The binder covers a mixed surface on its target, a DUF3606 domain-containing protein from Alphaproteobacteria. Part of the site lies across strands that carry both nonpolar and polar side chains, and part extends over a short helix and the glycine-rich loop that follows it. The binder is a helical minibinder of 87 residues.

Target sequence, which may be one domain of the protein: MAARQPIATAPKDGSKVTVYWTDGNGVMNESIAQYRSAERLKALGGDVDPNDIGWWAAIDGHTQKKIDPTSWRPASGDDDDDS

Starting binder sequence: SAALRALRDIQMDINEVVDVPYRSNLRKLSVEELREFIEEANKLEEELLERARAVPHPRAERLIREIEERFEELREYIRRIIREKEQ

Computed backbone of the complex, before any changes:
């Protein structure tokens, strides 16, 4: 069982991790997310918009959303609970 | 499962590639830089397709079609910008 850690300790290298964040309605959410760094954004071309830097969560399969998570844990094992 | 996690990770990488061009101001790039970006997009598409084809799961087929569709949309968007700059 992986303990939740403060978001400041999370890897910012694009690794997918589980994060915890509160949406605009005050609802706490658990999502798989990755950090989009300036270096990664620059490698994808174009000017880097500072507003694009940060944590991006997979929301509904085809959509990712920039979020402000407070904690994280490793995306270990079977996150889908089928195993 | 491992297969479903692999598909999710591929989907997130697709979204990162296609989201950045729409959020970045591609119109600031020169025509040469835009053509180079098309070539980079082609390389990224091939890498993502290879990853998706390696996943032993029925849902991989849908993901392959999405990769092809979204990257074609990205290339068409970039080509439109190139045409506007060459007018």
């Amino acid at each position: 069982m992986a303990a939740r850690q403060p978001i400041a300790t999370a890897p910012k290298d694009g690794s997918k991790v589980t994060v915890y964040w509160t949406d605009g309605n005050g609802v706490m959410n658990e999502s798989i997310a990755q950090y989009r760094s300036a270096e990664r954004l620059k490698a994808l071309g174009g000017d880097v918009d500072p507003n694009d830097i940060g944590w991006w969560a997979a929301i509904d399969g085809h959509t990712q959303k920039k979020i402000d998570p407070t904690s994280w844990r490793p995306a270990s094992g079977d996150d889908d609970d089928d195993s | 499962s491992a297969a479903l996690r692999a598909l999710r990770d591929i989907q997130m990488d697709i979204n990162e590639v296609v989201d950045v061009p729409y959020r970045s101001n591609l119109r600031k790039l020169s025509v040469e830089e835009l053509r180079e970006f098309i070539e980079e997009a082609n390389k990224l598409e091939e890498e993502l397709l290879e990853r998706a084809r390696a996943v032993p799961h029925p849902r991989a087929e849908r993901l392959i079609r999405e990769i092809e569709e979204r990257f074609e949309e990205l290339r068409e968007y970039i080509r439109r910008i190139i045409r506007e700059k060459e007018q």

Every structure and every effect on binding described here is a computational prediction, not a measurement. Each trial makes an edit to the baseline, meaning the best design so far, and is compared with it. The first baseline is the starting design, which cannot be placed on the target with confidence.

## Trial 1: D9K

The first edit evaluated is D9K, and this binder is predicted to bind more weakly than the baseline. The edit turns a negative charge in the binder's first helix into a positive one on a longer side chain. Neither version has a dependable position on the target, so contacts cannot explain the decline. Asp9 stays.

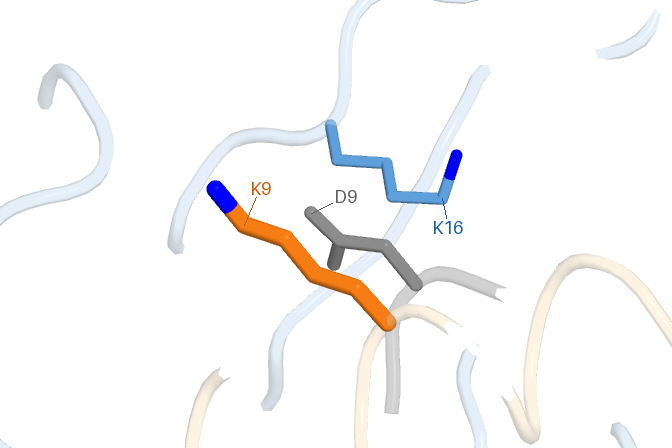
D9K is shown near target Lys16, with the old side chain in gray, the new one in orange and the target in blue. These views use one predicted model apiece and draw its polar contacts as dashes; only those that persist from model to model count as bonds in the text.

## Trial 2: V20L

Per the model, V20L probably does not alter affinity for the target. Leucine keeps this first-helix position nonpolar, adds a little bulk and generally suits a helix better than valine. The binder's placement remains uncertain, however, and the edit is not carried forward.

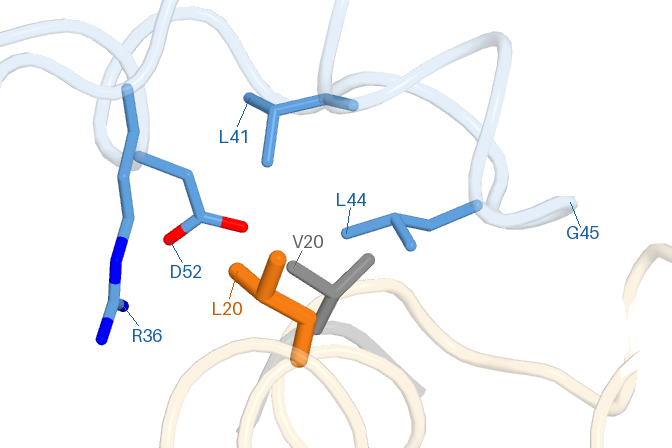
V20L is shown with target Arg36, Leu41, Leu44, Gly45 and Asp52.

## Trial 3: E16D

For E16D, predicted binding goes down. Aspartate preserves the negative charge in the first helix but has a shorter reach and is less comfortable in helices. Either property could matter, though without a reliable complex both are conjecture. The binder keeps Glu16.

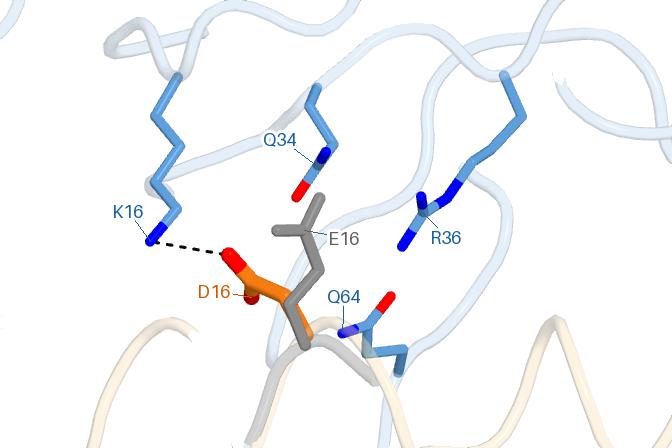
E16D is shown with target Lys16, Gln34, Arg36 and Gln64, with the old binder laid onto the new pose.

## Trial 4: L29Y

With L29Y in place, computed binding stays level. An aromatic ring with a hydroxyl group replaces leucine in the loop between the binder's first and second helices. The binder still has no settled position from which to read contacts, and the starting design remains the baseline.

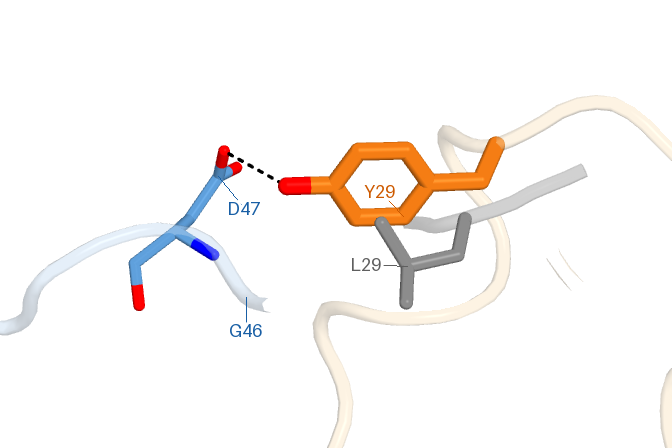
L29Y is shown with target Gly46 and Asp47.

## Trial 5: E40L

Evaluating E40L gives a binder that is predicted to bind more strongly than the baseline. The complex can now be modelled with confidence, and in it Leu40, on the binder's second helix, just grazes target Ala43.

So light a touch hardly explains the gain. One possibility is that removing glutamate matters more than adding leucine, since a charged group is costly to hold against a nonpolar surface. E40L is carried forward.

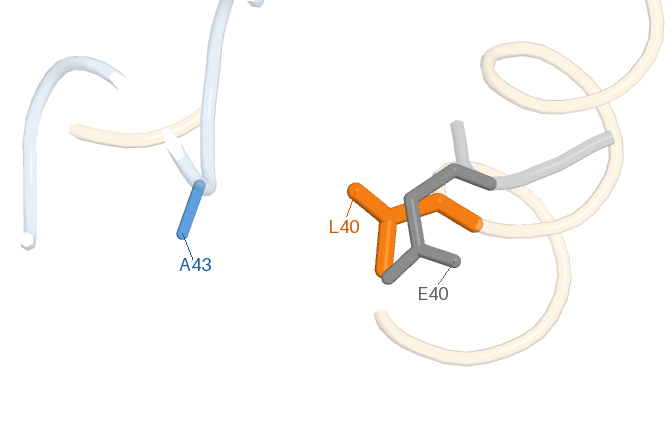
E40L is shown beside target Ala43.

## Trial 6: M12R

According to the model, M12R probably lowers affinity by a large margin. In the baseline, Met12 of the first helix rests against target Lys16, Ile32, Ala33 and Ala58, while its backbone hydrogen-bonds to target Gln64. With arginine there, the binder loses its well-defined placement.

Methionine is flexible and nonpolar, a good match for this largely nonpolar patch. Arginine would bring a charge into it, next to an already positive lysine, which plausibly accounts for the loss. Met12 stays.

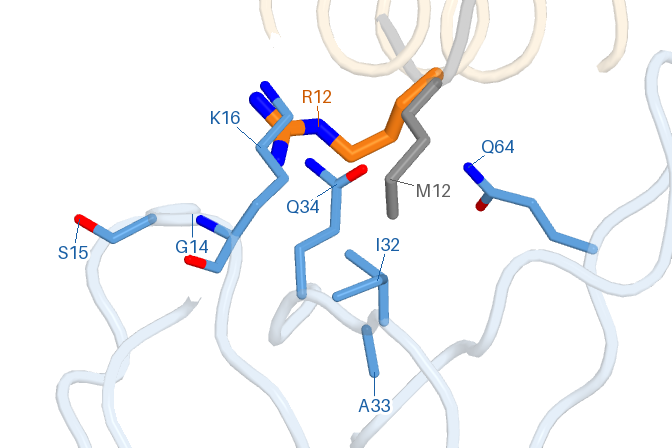
M12R is laid onto the earlier design's pose, among target residues including Lys16, Ile32, Ala33 and Gln64.

## Trial 7: M12Y

For M12Y, predicted binding goes down sharply. Methionine's packing around target Ile32 and Ala33 again gives way to an uncertain complex. Tyrosine is uncharged, so charge alone cannot explain both results at this position. A likelier shared reason is that the patch accepts a slim, pliable chain and has trouble with bulky groups that end in polar atoms. The baseline is unchanged.

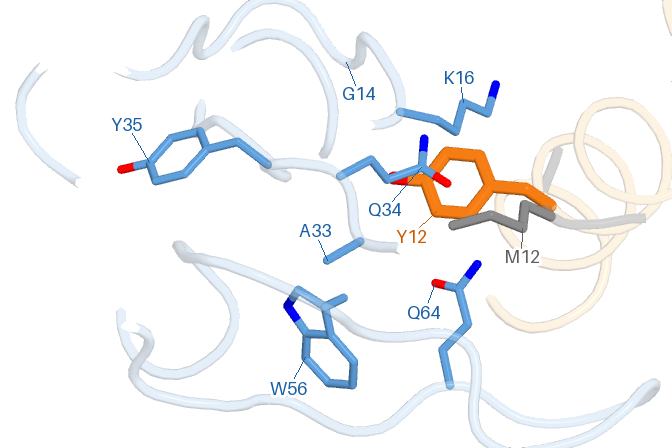
M12Y is laid onto the earlier design's pose, among target residues including Lys16, Ala33, Trp56 and Gln64.

## Trial 8: R8L

With R8L in place, modelled binding holds steady. Arg8, in the first helix, lies against target Ile32, and leucine keeps that contact while also reaching target Ala58 and Gly61.

Nearby residues shift as well. Binder Arg5, Gln11 and Met12 gain packing, but Met12 loses its backbone hydrogen bond to target Gln64, and binder Asn15 loses its hold on target Gly61 and His62. The gains and losses may simply cancel, and the edit is left behind.

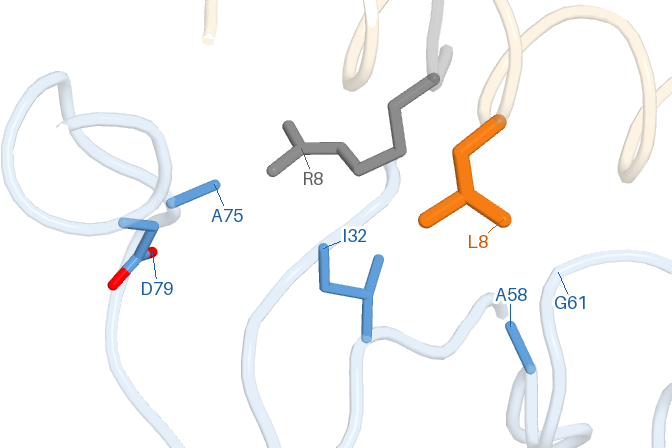
R8L is shown with target Ile32, Ala58, Gly61, Ala75 and Asp79.

## Trial 9: R23Y

On evaluation, the R23Y binder is predicted to bind far more weakly than the baseline. Arg23, at the end of the first helix, forms a salt bridge with target Asp52 and leans on target Trp56, although it also sits near the like charge of target Arg36. The tyrosine variant cannot be reliably placed.

Tyrosine would remove that repulsion, but it cannot pair with an acid as a positive side chain does. Arginine's fit to both the acid and the aromatic ring seems to be worth the cost, so Arg23 stays.

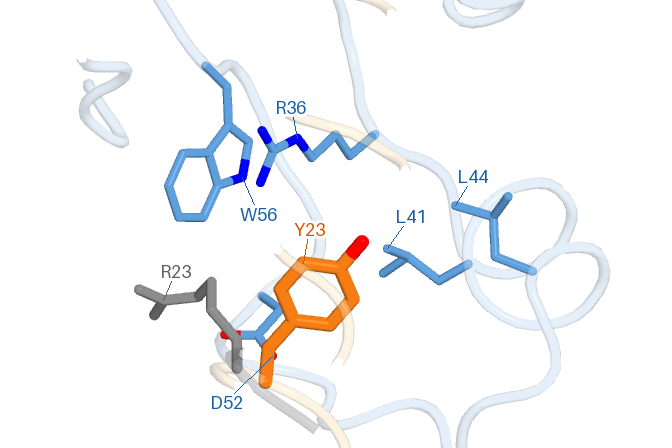
R23Y is shown with target Arg36, Leu41, Leu44, Asp52 and Trp56.

## Trial 10: D9E

The model suggests that D9E probably leaves affinity unchanged. Either acid rests against target Lys16, so the extra length seems to add little. Elsewhere, binder Arg5 gains packing, binder Asn15 moves its hydrogen bond from the backbone of target Gly61 to that of His62, and binder Glu16 loses its hydrogen bond to target Gln34. The baseline retains Asp9.

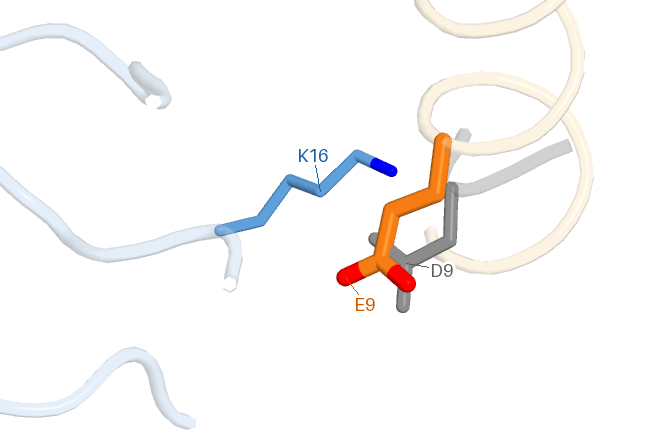
D9E is shown beside target Lys16.

## Trial 11: F37K

For F37K, predicted binding goes up substantially. Phe37, in the second helix, lies against target Leu44 and Gly45. Lysine preserves that packing and adds hydrogen bonds to the backbone of target Lys42 and Ala43.

These residues lie at the end of a target helix, where backbone carbonyls tend to lack partners and a positive charge is often welcome. Lysine probably caps that end while its carbon chain supplies the packing. The binder's loop also engages, with Ser24 and Leu26 meeting target Gly45 and Lys28 forming a salt bridge to target Asp47. F37K joins E40L in the baseline.

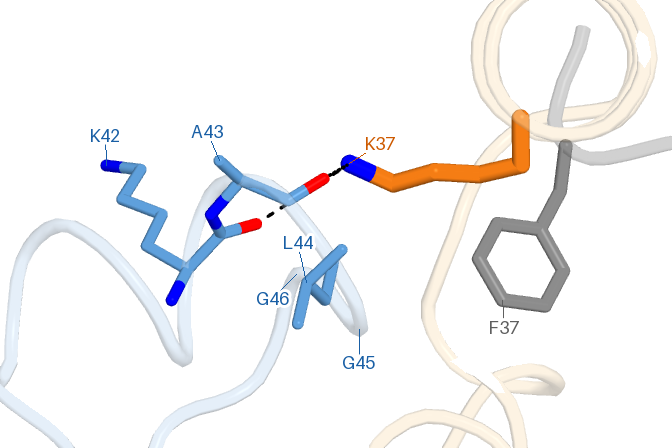
F37K is shown with target Lys42, Ala43, Leu44, Gly45 and Gly46.

## Trial 12: L44Y

With L44Y in place, computed binding stays about level. The binder's Leu44, in the second helix, only brushes the target's own Leu44, and tyrosine makes fuller contact. However, binder Leu26, Lys28 and Lys37 lose their links to target Gly45, Asp47 and Lys42, respectively. Better local packing appears to be paid for nearby, and the edit is not kept.

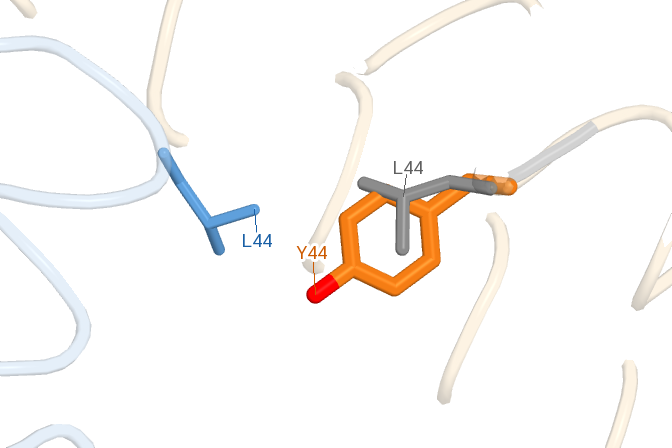
The binder's L44Y edit is shown beside target Leu44.

## Trial 13: K37R

Evaluating K37R gives a binder that is expected to bind much more weakly than the baseline. Arginine hydrogen-bonds to the backbone of target Gly45 and lies against it, but gives up lysine's bonds to target Lys42 and Ala43 and its packing with target Leu44. Binder Ser24 and Leu26 also leave target Gly45.

The charge is the same, so shape is the likelier cause. Arginine's broad, flat tip may fit this helix end less well than lysine's compact amine. Lys37 stays.

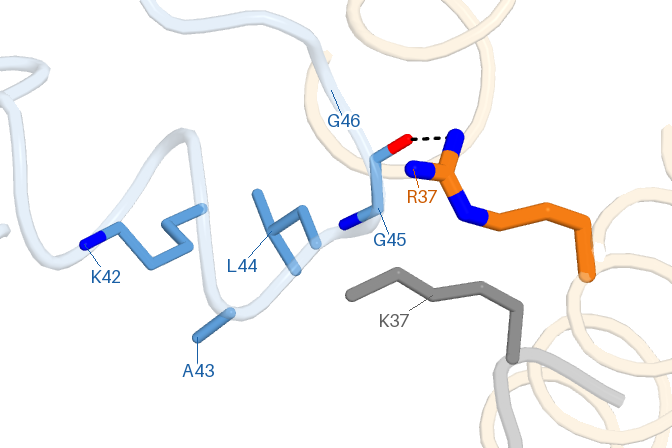
K37R is shown with the target stretch from Lys42 to Gly46.

## Trial 14: E33G

Per the model, E33G probably lowers affinity greatly. Neither glutamate nor glycine at this second-helix position makes lasting contact with the target, so the effect looks indirect. Binder Asp19 loses its salt bridge to target Arg36, and binder Asn15 and Ser24 lose contacts with target Gly61 and Gly45, respectively.

Glycine tends to destabilize helices, and it may loosen the framework that positions those residues. Glu33 is retained.

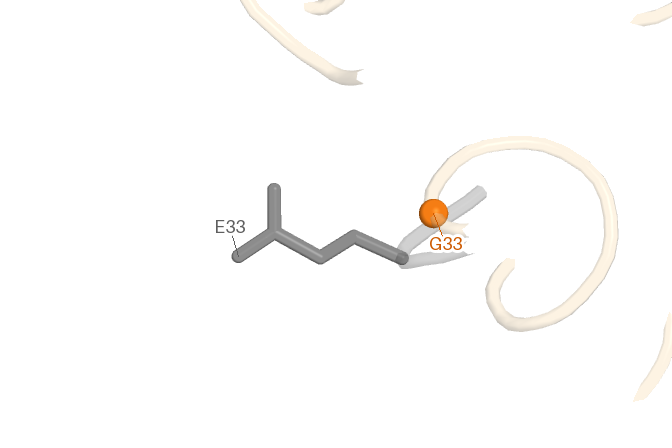
E33G is shown with no target residue close enough to be drawn.

## Trial 15: N25H

For N25H, modelled binding goes down steeply. Asn25, in the binder's loop, sits against target Asp47, whereas histidine meets target Asp49 instead. Binder Ser24 and Leu26 come away from target Gly45, and binder Lys37 loses its hydrogen bond to target Lys42. The larger ring may disturb how the binder and target loops fit together. Asn25 stays.

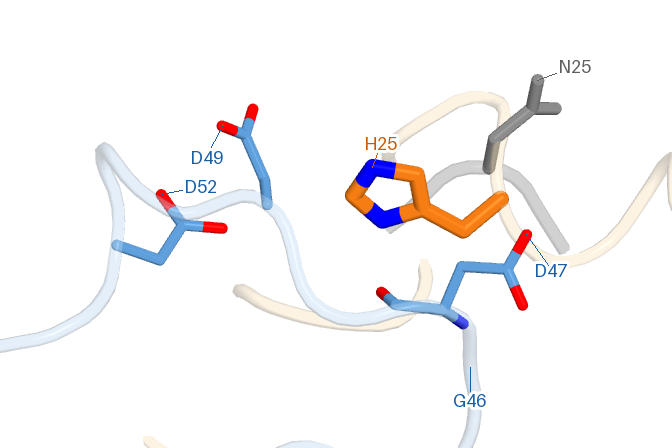
N25H is shown with target Gly46, Asp47, Asp49 and Asp52.

## Trial 16: P21Q

With P21Q in place, predicted binding rises. Pro21, late in the first helix, makes only faint contact with target Leu44 and Gly45. Glutamine hydrogen-bonds to the backbone of that leucine and settles against the glycine. It offers a donor that proline lacks, and removing proline may also let the helix become more regular.

Farther away, binder Asp13 gains a hydrogen bond to target Gln34 and a salt bridge to target Arg40. Binder Ser24 moves from target Gly45 to Gly46, binder Leu26 leaves Gly45, and binder Arg23 loses its salt bridge to target Asp52. The gain may therefore reflect a wider adjustment as well as the new bond. P21Q is carried forward.

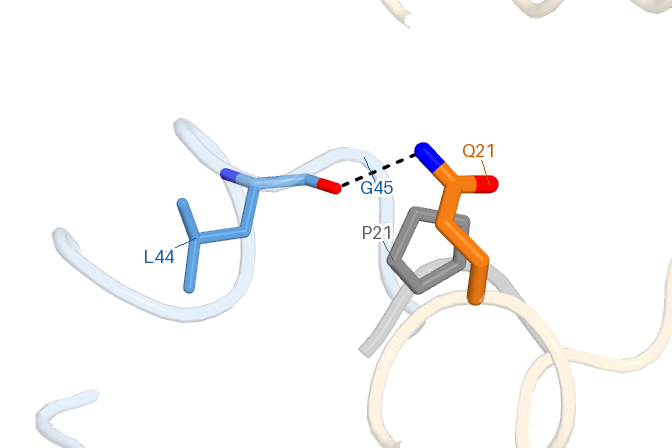
P21Q is shown with target Leu44 and Gly45.

## Trial 17: D9N

On evaluation, the D9N binder is predicted to bind about as strongly as the baseline. Asparagine rests against target Lys16 just as aspartate does, and binder Leu4 picks up contact with target Asp82. A negative charge thus seems dispensable at binder position 9. The earlier decline with lysine could reflect repulsion from target Lys16, though it came on a different baseline. Asp9 stays.

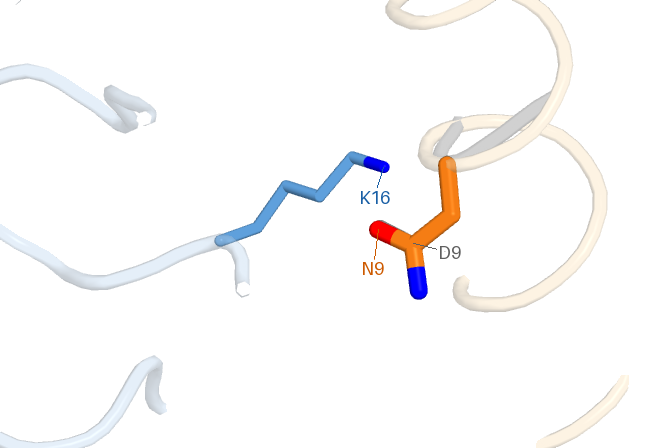
D9N is shown beside target Lys16.

## What this target wants from a binder

The best design overall is P21Q/F37K/E40L. It is predicted to bind far more strongly than the starting design, and its interface is modelled with confidence.

Final binder sequence: SAALRALRDIQMDINEVVDVQYRSNLRKLSVEELREKIELANKLEEELLERARAVPHPRAERLIREIEERFEELREYIRRIIREKEQ

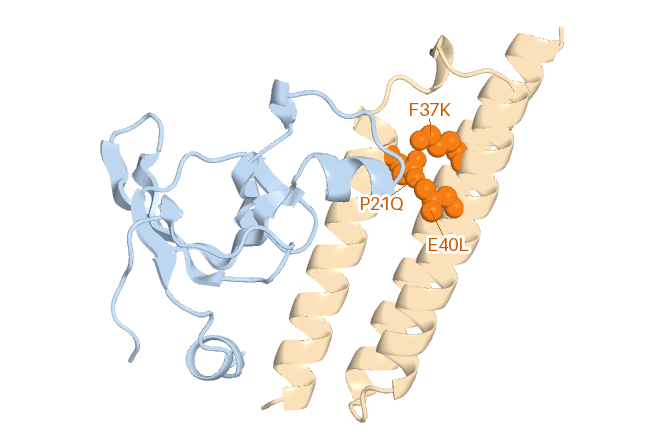
The whole final complex is shown with the target in pale blue, the binder in pale orange and the side chains of P21Q/F37K/E40L as orange spheres.

The predictions favor a first helix that carries most of the interface. It needs a slim, nonpolar side chain such as Met12 against target Ile32, Ala33 and Ala58. Its acids Asp13, Glu16 and Asp19 face the positive group of target Lys16, Arg36 and Arg40, while binder Val20 covers target Leu41 and Leu44. Arginine is preferred to tyrosine at binder position 23, where it keeps its contact with target Trp56 even after its salt bridge is gone.

Around the end of the target helix, the predictions favor flexible side chains that donate hydrogen bonds to the backbone, namely binder Gln21 and Lys37. They also prefer leucine to glutamate at binder position 40, and asparagine to histidine at position 25. The exact partners can shift: in the final design Lys37 bonds to target Gly45, as the disfavored arginine did, so that bond alone does not separate them.

The predictions argue against arginine or tyrosine at binder position 12, arginine at 37 and glycine at 33, even though position 33 makes no lasting target contact. With less structural support, they also disfavor lysine at 9 and aspartate at 16. Extra packing at binder positions 8 and 44 brings no predicted benefit, so a new contact is best judged alongside whatever it displaces.